Scientist: The binder covers a helical surface on an Hpt domain-containing protein from Kiloniella, where methionines and other nonpolar residues lie among glutamates and small polar side chains.

The target sequence is MTNIPDETGMPIGSEEEYELMKSQIGDEVIVELIGMAPDTINTQIDKIKEGLSSGDSDLIYQAAHTIKGSASSMFALRLAENAKIMESHSKDLSAAGDYLPTLIQTTEETITWWNNKLSS

The starting design, a 90-residue minibinder, is HVSRRDRKSLRKILKEVEDVLEEVEETGKEDAPKLRASMIEVAKKLSKVPAMGITREQLKQIIQGINRLDAVGLVLLFKVVRKLIRRILA

Computed backbone of the complex, before any changes:
């Protein structure tokens, strides 16, 4: 079993925040919003990979910053914290590269969590 | 069934939403306070379209939800609103 450290102490997502937003903006809107989130995040992961390959620290920073904002807006507590950590590593390509697997795994778990919301 | 008057109102709102998204795409800048204010105005205008069925209490809740979103979330919400209005007008 790969033990991805729960270094953040954060759950994958906030059920409470999700239900509150759902009650506020409505079922149809939340479904569409969550449905757009995976593509948005995966696009930014690809940009981080590109920045690591080219040595472009600014690309890494901006992509991580966008993941942090997207994750925060979509109740993904752990991904938001992981993205904050990646953002902090953006000027150290070795540290950013070492952290990328953690960010990717949390992204995959987060997408599963979002998809479970769409299925409920 | 959406009335001709309501469709005209929705087309005007759709134009506003499309203009916001076009500006974000052209400038590459996300101004969260400006986006939030614009989305609140869109919500208020939608609430005045009878076909939308948005009550005053529902509008209050919608505005609270808008206020909880950052710039990225607001851009996504504009895209959702654009999609939903286009679906109604289709």
């Amino acid at each position: 079993m790969t033990n991805i450290p729960d270094e953040t102490g954060m759950p994958i997502g906030s059920e409470e925040e999700y239900e509150l937003m759902k009650s506020q903006i409505g079922d149809e809107v939340i479904v569409e919003l969550i449905g757009m989130a995976p593509d948005t995040i995966n696009t930014q992961i690809d940009k981080i990979k590109e920045g690591l390959s080219s040595g472009d620290s600014d690309l890494i920073y901006q992509a991580a910053h966008t993941i942090k904002g997207s994750a925060s807006s979509m109740f993904a507590l752990r991904l938001a914290e992981n993205a904050k950590i990646m953002e902090s590593h953006s000027k150290d390509l070795s540290a950013a590269g070492d952290y990328l697997p953690t960010l990717i795994q949390t992204t995959e778990e987060t997408i599963t969590w979002w998809n479970n919301k769409l299925s409920s | 069934h959406v009335s001709r008057r309501d469709r005209k109102s929705l087309r005007k709102i759709l134009k506003e939403v499309e203009d916001v998204l076009e500006e974000v795409e052209e400038t590459g800048k996300e101004d969260a306070p400006k986006l939030r204010a614009s989305m609140i105005e869109v919500a208020k205008k939608l609430s005045k379209v009878p076909a939308m069925g948005i009550t005053r209490e529902q509008l209050k809740q919608i505005i609270q939800g808008i206020n909880r979103l950052d710039a990225v979330g607001l851009v996504l919400l504009f895209k959702v609103v654009r999609k939903l209005i286009r679906r109604i007008l289709a």

Colleague: Every structure and binding outcome here is predicted by computation, not measured. The binder meets the target through helix 3, helix 4 and the loop between them. Each round is compared with the parent, the best design so far, and replacements are always in the binder.

Scientist: Take Val72 to Leu and Lys83 to Phe. Val72 rests on target Ser70, and Lys83 forms a salt bridge with target Glu32. Would binding be unaffected?

Colleague: No, it is predicted to drop. Leu72 shifts to target Thr66 and Gly69. Phe83 still touches Glu32, but its salt bridge disappears, as does binder Arg87's to that glutamate. Losing those charge pairs may explain the drop.

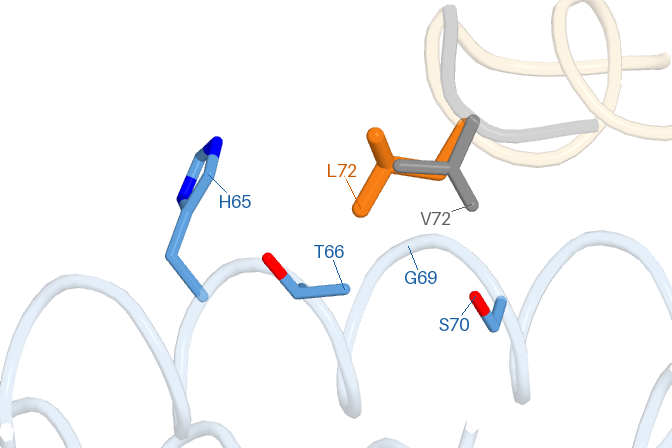
Val72 to Leu near target Thr66, Gly69 and Ser70, with the old side chain gray, the new one orange and target residues blue. Throughout, dashed lines are the polar contacts of just the one model drawn; only those that persist from model to model count as bonds in the text.

Scientist: Now Leu76 to Glu and Val80 to Thr. Leu76 grazes target Leu33, Met36 and Thr40, while Val80 sits against Val29, Glu32, Leu33 and Met36. Stronger or weaker?

Colleague: Far weaker in the prediction, with no reliable placement on the target. Polar groups, especially a charge, probably suit this greasy patch poorly.

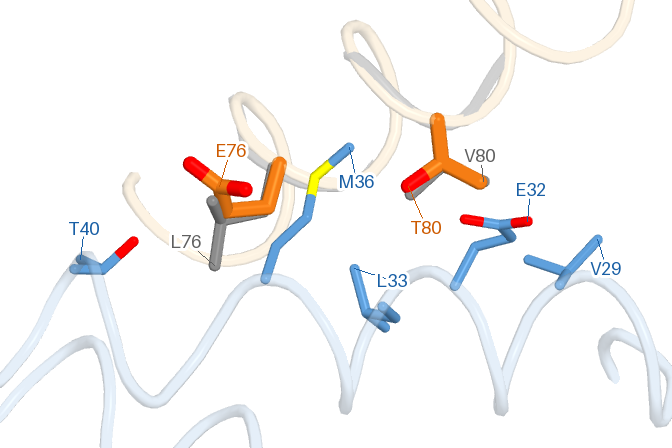
Val80 to Thr and Leu76 to Glu, laid onto the parent's pose, near target Leu33 and Met36.

Scientist: Characterise Asp70 to Gly with Arg87 to Leu. Asp70 touches target Gly69 and hydrogen-bonds to Ser73; Arg87 pairs with target Glu28 and Glu32.

Colleague: Predicted binding is about unchanged, so the parent stays. Gly70 only brushes target Ser73, and Leu87 has no consistent partner. The lost polar contacts seem dispensable here.

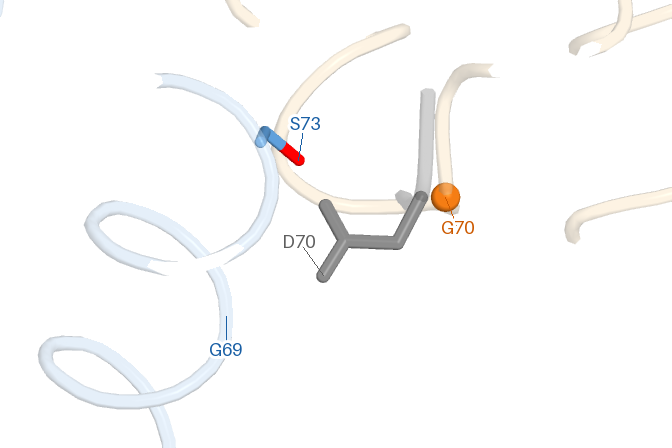
Asp70 to Gly beside target Gly69 and Ser73.

Scientist: Arg68 pairs with target Glu17 and lies along Leu20 and Met21; Leu84 touches target Glu28. True or false: Arg68 to Trp with Leu84 to Val would outperform the parent.

Colleague: False, it is expected to do far worse, and its position is uncertain. Tryptophan cannot form the salt bridge and may be too bulky, though the valine could contribute.

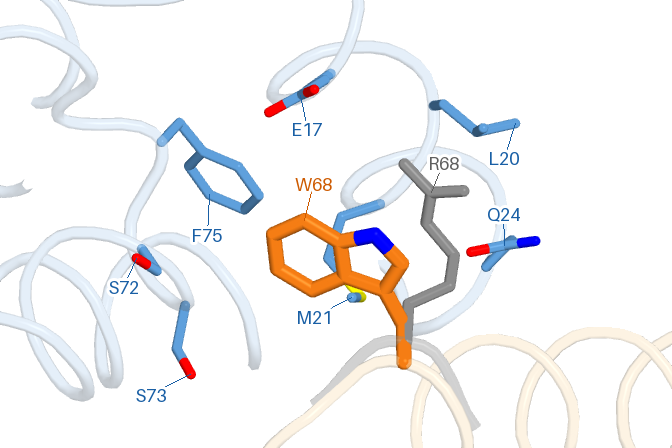
Arg68 to Trp near target Glu17, Leu20 and Met21.

Scientist: Consider Ile62 to Asn, Gly65 to Gln, Asp70 to Ser and Val80 to Gly. The first two skim target Gln24 and Ile25, Asp70 bonds to target Ser73, and Val80 covers the Leu33 patch. Would binding hold steady?

Colleague: No, predicted binding falls steeply, and no dependable complex emerges. Glycine may loosen helix 4, and asparagine may disturb the binder's core, but neither is tested alone.

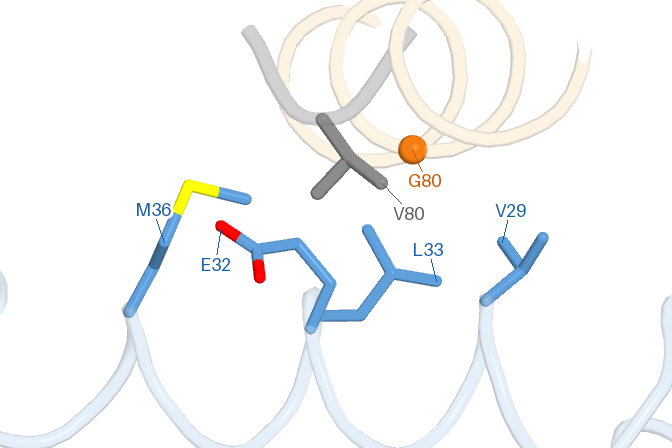
Val80 to Gly near target Val29, Glu32, Leu33 and Met36.

Scientist: What about Val72 to Glu and Leu76 to Met? Val72 contacts target Ser70, and Leu76 only just reaches Leu33, Met36 and Thr40. A stronger or weaker candidate?

Colleague: Stronger, the prediction suggests, and this becomes the parent. Glu72 spans target Thr66, Gly69 and Ser70. Met76 settles against target Met36, Ala37 and Met74, while binder Val80 loses Met36. Flexible methionine plausibly fills space that branched leucine misses, though the credit belongs to the pair.

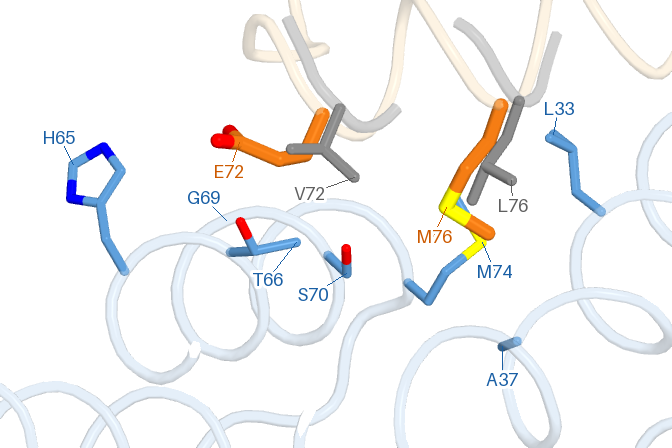
Leu76 to Met and Val72 to Glu near target Ala37, Thr66, Gly69, Ser70 and Met74.

Scientist: Next come Ile62 to Phe, Leu77 to Pro, Lys79 to Leu and Lys83 to Leu. In order, the old residues graze target Gln24 and Ile25, touch Leu33, touch Met36 and pair with Glu32. What is the outcome?

Colleague: Severely impaired binding is predicted, without a trustworthy arrangement. Proline probably disrupts helix 4, and leucine cannot keep the salt bridge.

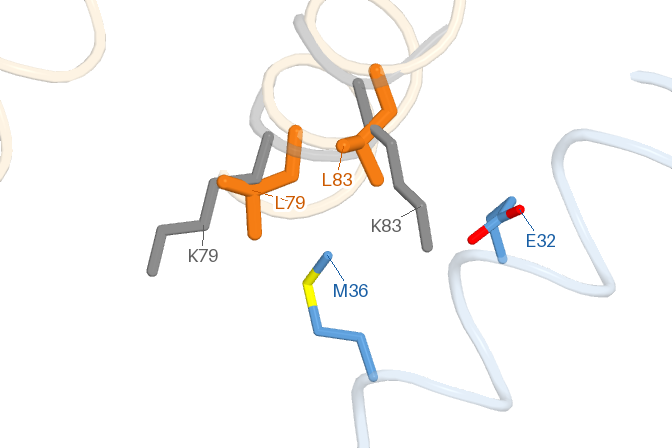
Lys83 to Leu and Lys79 to Leu, laid onto the parent's pose, near target Glu32 and Met36.

Scientist: Try Leu69 to Phe, Asp70 to Ser, Gly73 to Ala and Leu77 to Thr. Leu69 touches target Met21 and Ser73, Asp70 and the Gly73 backbone bond to Ser73, and Leu77 meets Leu33. True or false: this beats the parent.

Colleague: False, it is modelled as far worse. Phe69 reaches target Met21, Leu33 and Met74, and Ser70 bonds to target Gly69 and Ser73. However, Ala73 loses the backbone bond, Thr77 scarcely reaches Leu33, and binder Met76 shifts from Met74 to Leu33. Added bulk around the loop may spoil a close fit.

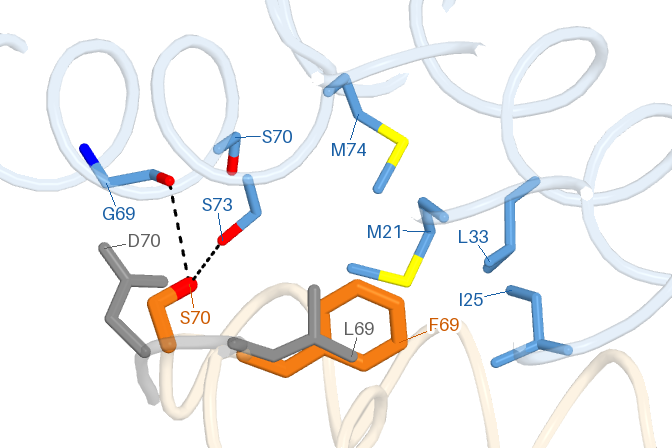
Leu69 to Phe and Asp70 to Ser near target Met21, Gly69, Ser73 and Met74.

Scientist: In this parent, Arg68 lies along target Leu20 and Met21 and bonds to Gln24; Met76 contacts target Met36, Ala37 and Met74. Would Arg68 to Asp with Met76 to Leu leave binding unaffected?

Colleague: No, a large drop is predicted, with no credible binding position. Aspartate is short and may be repelled by target Glu17, while leucine probably gives up methionine's reach.

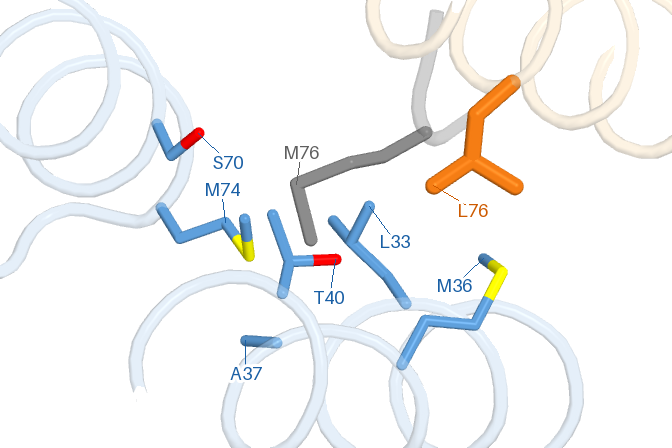
Met76 to Leu near target Met36, Ala37 and Met74.

Scientist: Take Gly65 to His, Arg68 to Lys, Glu72 to Ile and Met76 to Phe. Gly65 and Arg68 face target Met21 and Gln24, Glu72 covers target Thr66, Gly69 and Ser70, and Met76 fills the site by Met74. Stronger or weaker?

Colleague: Much weaker, by prediction, and the binder cannot be placed with confidence. Rings at 65 and 76 may crowd the interface, but the cause is unresolved.

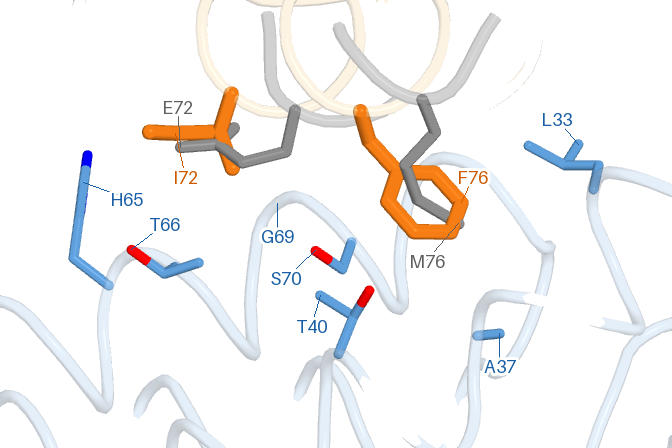
Met76 to Phe and Glu72 to Ile near target Leu33, Ala37, Thr66 and Ser70.

Scientist: Characterise Gly65 to Leu, Asp70 to Asn, Glu72 to Leu and Gly73 to Leu. Gly65 skims target Met21, Gln24 and Ile25; the others hold target Thr66, Gly69, Ser70 and Ser73.

Colleague: Predicted binding is greatly impaired. Leu65 meets target Met21 and Ile25, Asn70 bonds to Ser70, Leu72 touches Thr40 and Thr66, and Leu73 touches Ser70, Ser73 and Met74. Yet binder Gln64 loses its hydrogen bond, and Arg68 leaves target Leu20 and Met21. Filling the glycine positions may push the binder out of place.

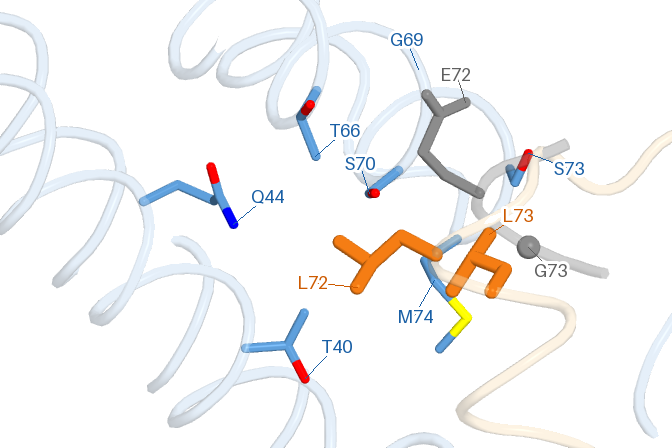
Glu72 to Leu and Gly73 to Leu near target Thr40, Thr66, Ser73 and Met74.

Scientist: Now Gln58 to Lys, Gly65 to Ala, Glu72 to Ile and Met76 to Leu. The first two brush target Gln24, Glu72 spans target Thr66, Gly69 and Ser70, and Met76 reaches Met74. True or false: this outperforms the parent.

Colleague: False, it is expected to underperform. Lys58 bonds to the target backbone at Ser23 and Gln24, Ala65 meets Met21 and Gln24, and Ile72 keeps glutamate's partners. But Leu76 makes only glancing contacts and binder Arg68 loses Met21, which may outweigh the gains.

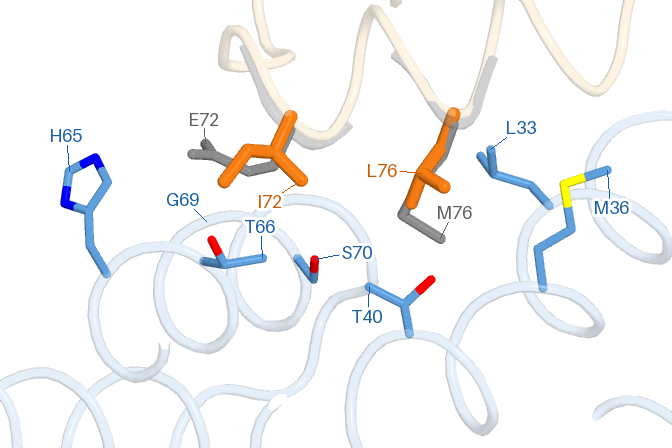
Glu72 to Ile and Met76 to Leu near target Leu33, Met36, Thr66 and Ser70.

Scientist: Consider Ile62 to Val, Gln64 to Met, Glu72 to Tyr and Val80 to Tyr. Ile62 skims target Gln24, Gln64 bonds to it, Glu72 covers the Thr66 area, and Val80 meets Val29, Glu32 and Leu33. Is binding unaffected?

Colleague: No, it is predicted to fall sharply. Val62 gains a backbone bond to target Gln24, but Met64 hardly touches it. Tyr72 keeps only Ser70, Tyr80 loses Leu33, and binder residues 79, 83 and 84 shed contacts. The tyrosines may prop helix 4 away.

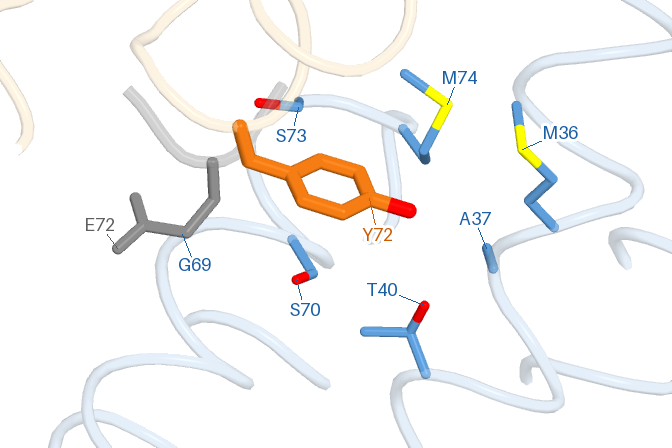
Glu72 to Tyr near target Gly69, Ser70 and Ser73.

Scientist: Gly65 lies lightly against target Met21, Gln24 and Ile25, and Met76 against Met36, Ala37 and Met74. Would Gly65 to Val with Met76 to Trp be stronger or weaker?

Colleague: Far weaker, the prediction indicates. Val65 presses on those same neighbours, and Trp76 adds a hydrogen bond to target Thr40. Meanwhile binder Arg68 loses Leu20 and Leu69 loses Met21. Bulk seems to gain local contacts at the expense of the overall fit.

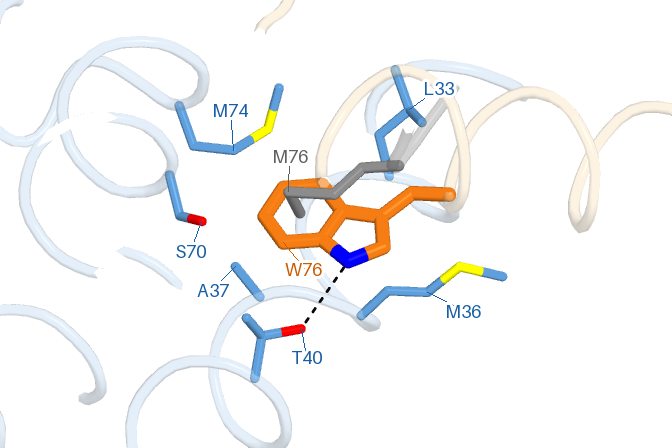
Met76 to Trp near target Met36, Ala37, Thr40 and Met74.

Scientist: Gln61 touches target Gln24, and Gln64 hydrogen-bonds to it. Characterise Gln61 to Thr with Gln64 to His.

Colleague: Predicted binding is impaired. Thr61 keeps its contact, while His64 loses the bond. That loss may matter, or threonine may suit the helix less well than glutamine.

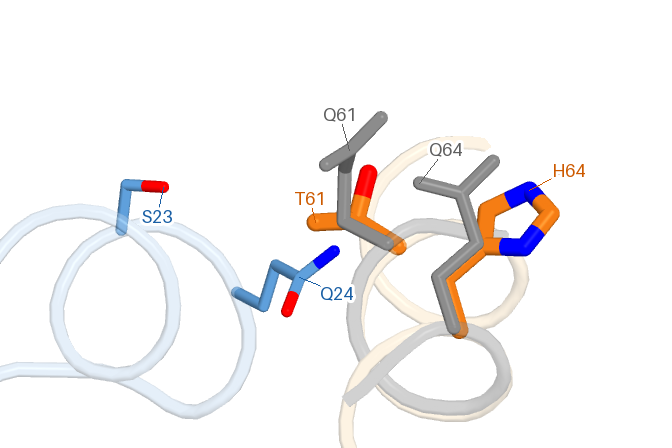
Gln61 to Thr and Gln64 to His near target Ser23 and Gln24.

Scientist: Arg68 contacts target Leu20, Met21 and Gln24, and Lys79 contacts Met36. True or false: Arg68 to Lys with Lys79 to Arg would outperform the parent.

Colleague: False, it is predicted to do worse. Lys68 keeps Met21 and Gln24 but loses Leu20, and Arg79 still meets Met36. Both charges are preserved, so shape may matter, though either replacement could be responsible.

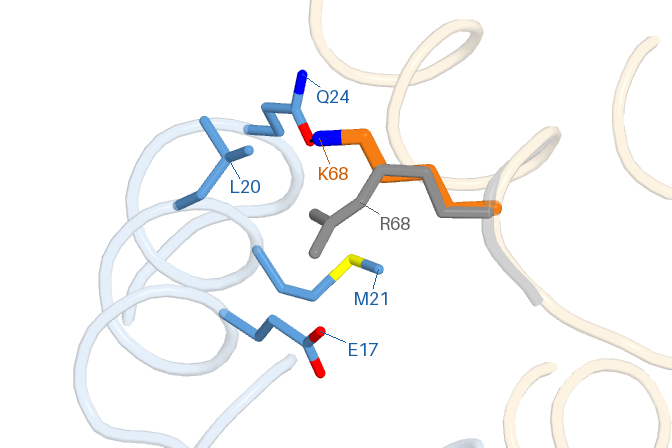
Arg68 to Lys near target Leu20, Met21 and Gln24.

Scientist: Take Gln64 to Ala, Asp70 to Asn, Val80 to Ala and Leu84 to Ile. Gln64 bonds to target Gln24, Asp70 to Ser73, Val80 touches Val29, Glu32 and Leu33, and Leu84 touches Glu28. Would binding stay the same?

Colleague: No, it is predicted to rise, making this the parent. Ala64 gives up its bond, so that bond is not essential. Asn70 bonds to target Ser73 and the Gly69 backbone. Ala80 keeps only Leu33, while Ile84 covers Glu28, Val29 and Glu32. A smaller residue at 80 may let helix 4 sit closer, but no replacement is isolated.

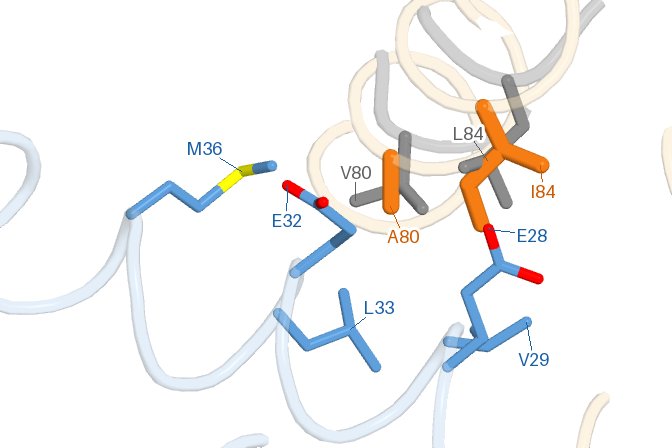
Val80 to Ala and Leu84 to Ile near target Glu28, Val29, Glu32 and Leu33.

Scientist: Now Ala51 to Ser and Arg68 to Lys. Ala51, in a loop, has no lasting target contact. Arg68 here pairs with target Glu17 and contacts Leu20, Met21 and Gln24. Stronger or weaker?

Colleague: Neither; predicted binding is about equal, and the parent stays. Ser51 also finds no steady partner. Lys68 keeps Met21 and Gln24 but loses Glu17 and Leu20, which seem expendable in this background.

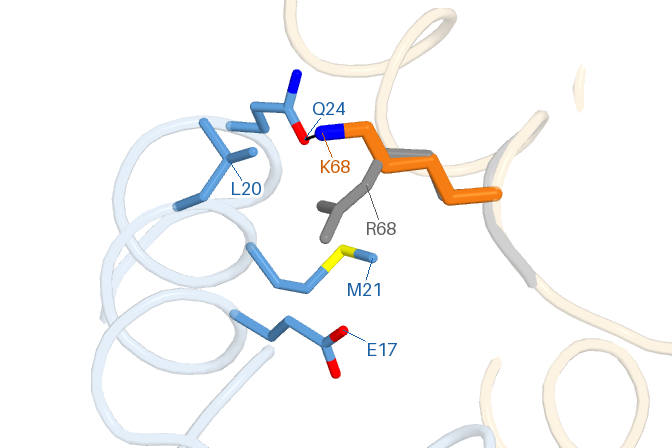
Arg68 to Lys near target Glu17, Leu20, Met21 and Gln24.

Scientist: Ala80 rests on target Leu33, and Arg87 pairs with target Glu32. Characterise Ala80 to Arg with Arg87 to Met.

Colleague: Predicted binding is heavily impaired, with no reliable complex. Since removing Arg87 was tolerated earlier, the likelier cause is a long, charged side chain forced against Leu33.

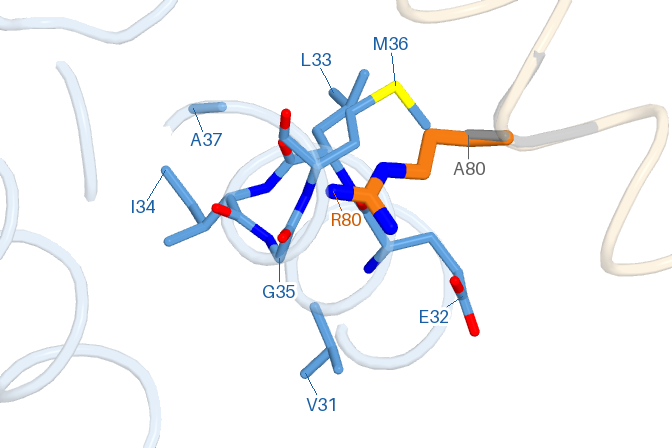
Ala80 to Arg, laid onto the parent's pose, near target Glu32, Leu33 and Met36.

Scientist: Which design is best overall?

Colleague: The one carrying Gln64 to Ala, Asp70 to Asn, Val72 to Glu, Leu76 to Met, Val80 to Ala and Leu84 to Ile. It is predicted to bind far better than the start, with a confidently modelled interface.

Its sequence is HVSRRDRKSLRKILKEVEDVLEEVEETGKEDAPKLRASMIEVAKKLSKVPAMGITREQLKQIIAGINRLNAEGLVMLFKAVRKIIRRILA

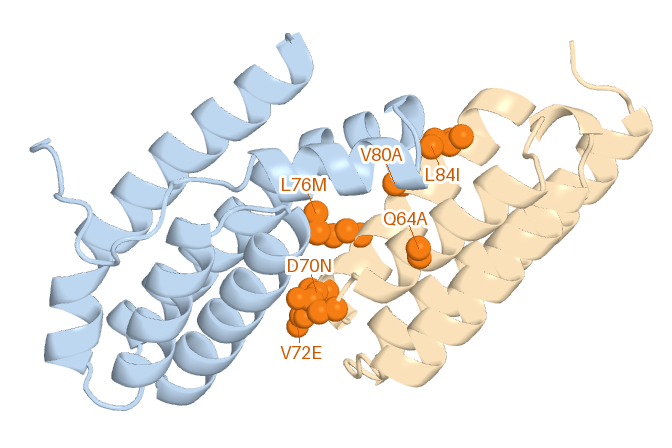
The whole final complex, with the target pale blue, the binder pale orange and side chains that differ from the start as orange spheres.

Scientist: So what does this target want from a binder?

Colleague: The predictions favor a close-fitting helix 4, with flexible Met76 against target Met36, Ala37 and Met74, Leu77 and small Ala80 against Leu33, and Ile84 beside Val29. At the edges they favor Glu72 by target Thr66, and Lys83 paired with target Glu32. Around the loop, they favor Asn70 and the Gly73 backbone bonding to target Ser73, Leu69 against Met21, and a long, positive side chain at 68, preferably arginine.

Because replacements came in groups, these preferences are inferences. The predictions argue against enlarging the glycines at 65 and 73, placing rings or charges at 76 or 80, and putting proline or extra glycine into helix 4.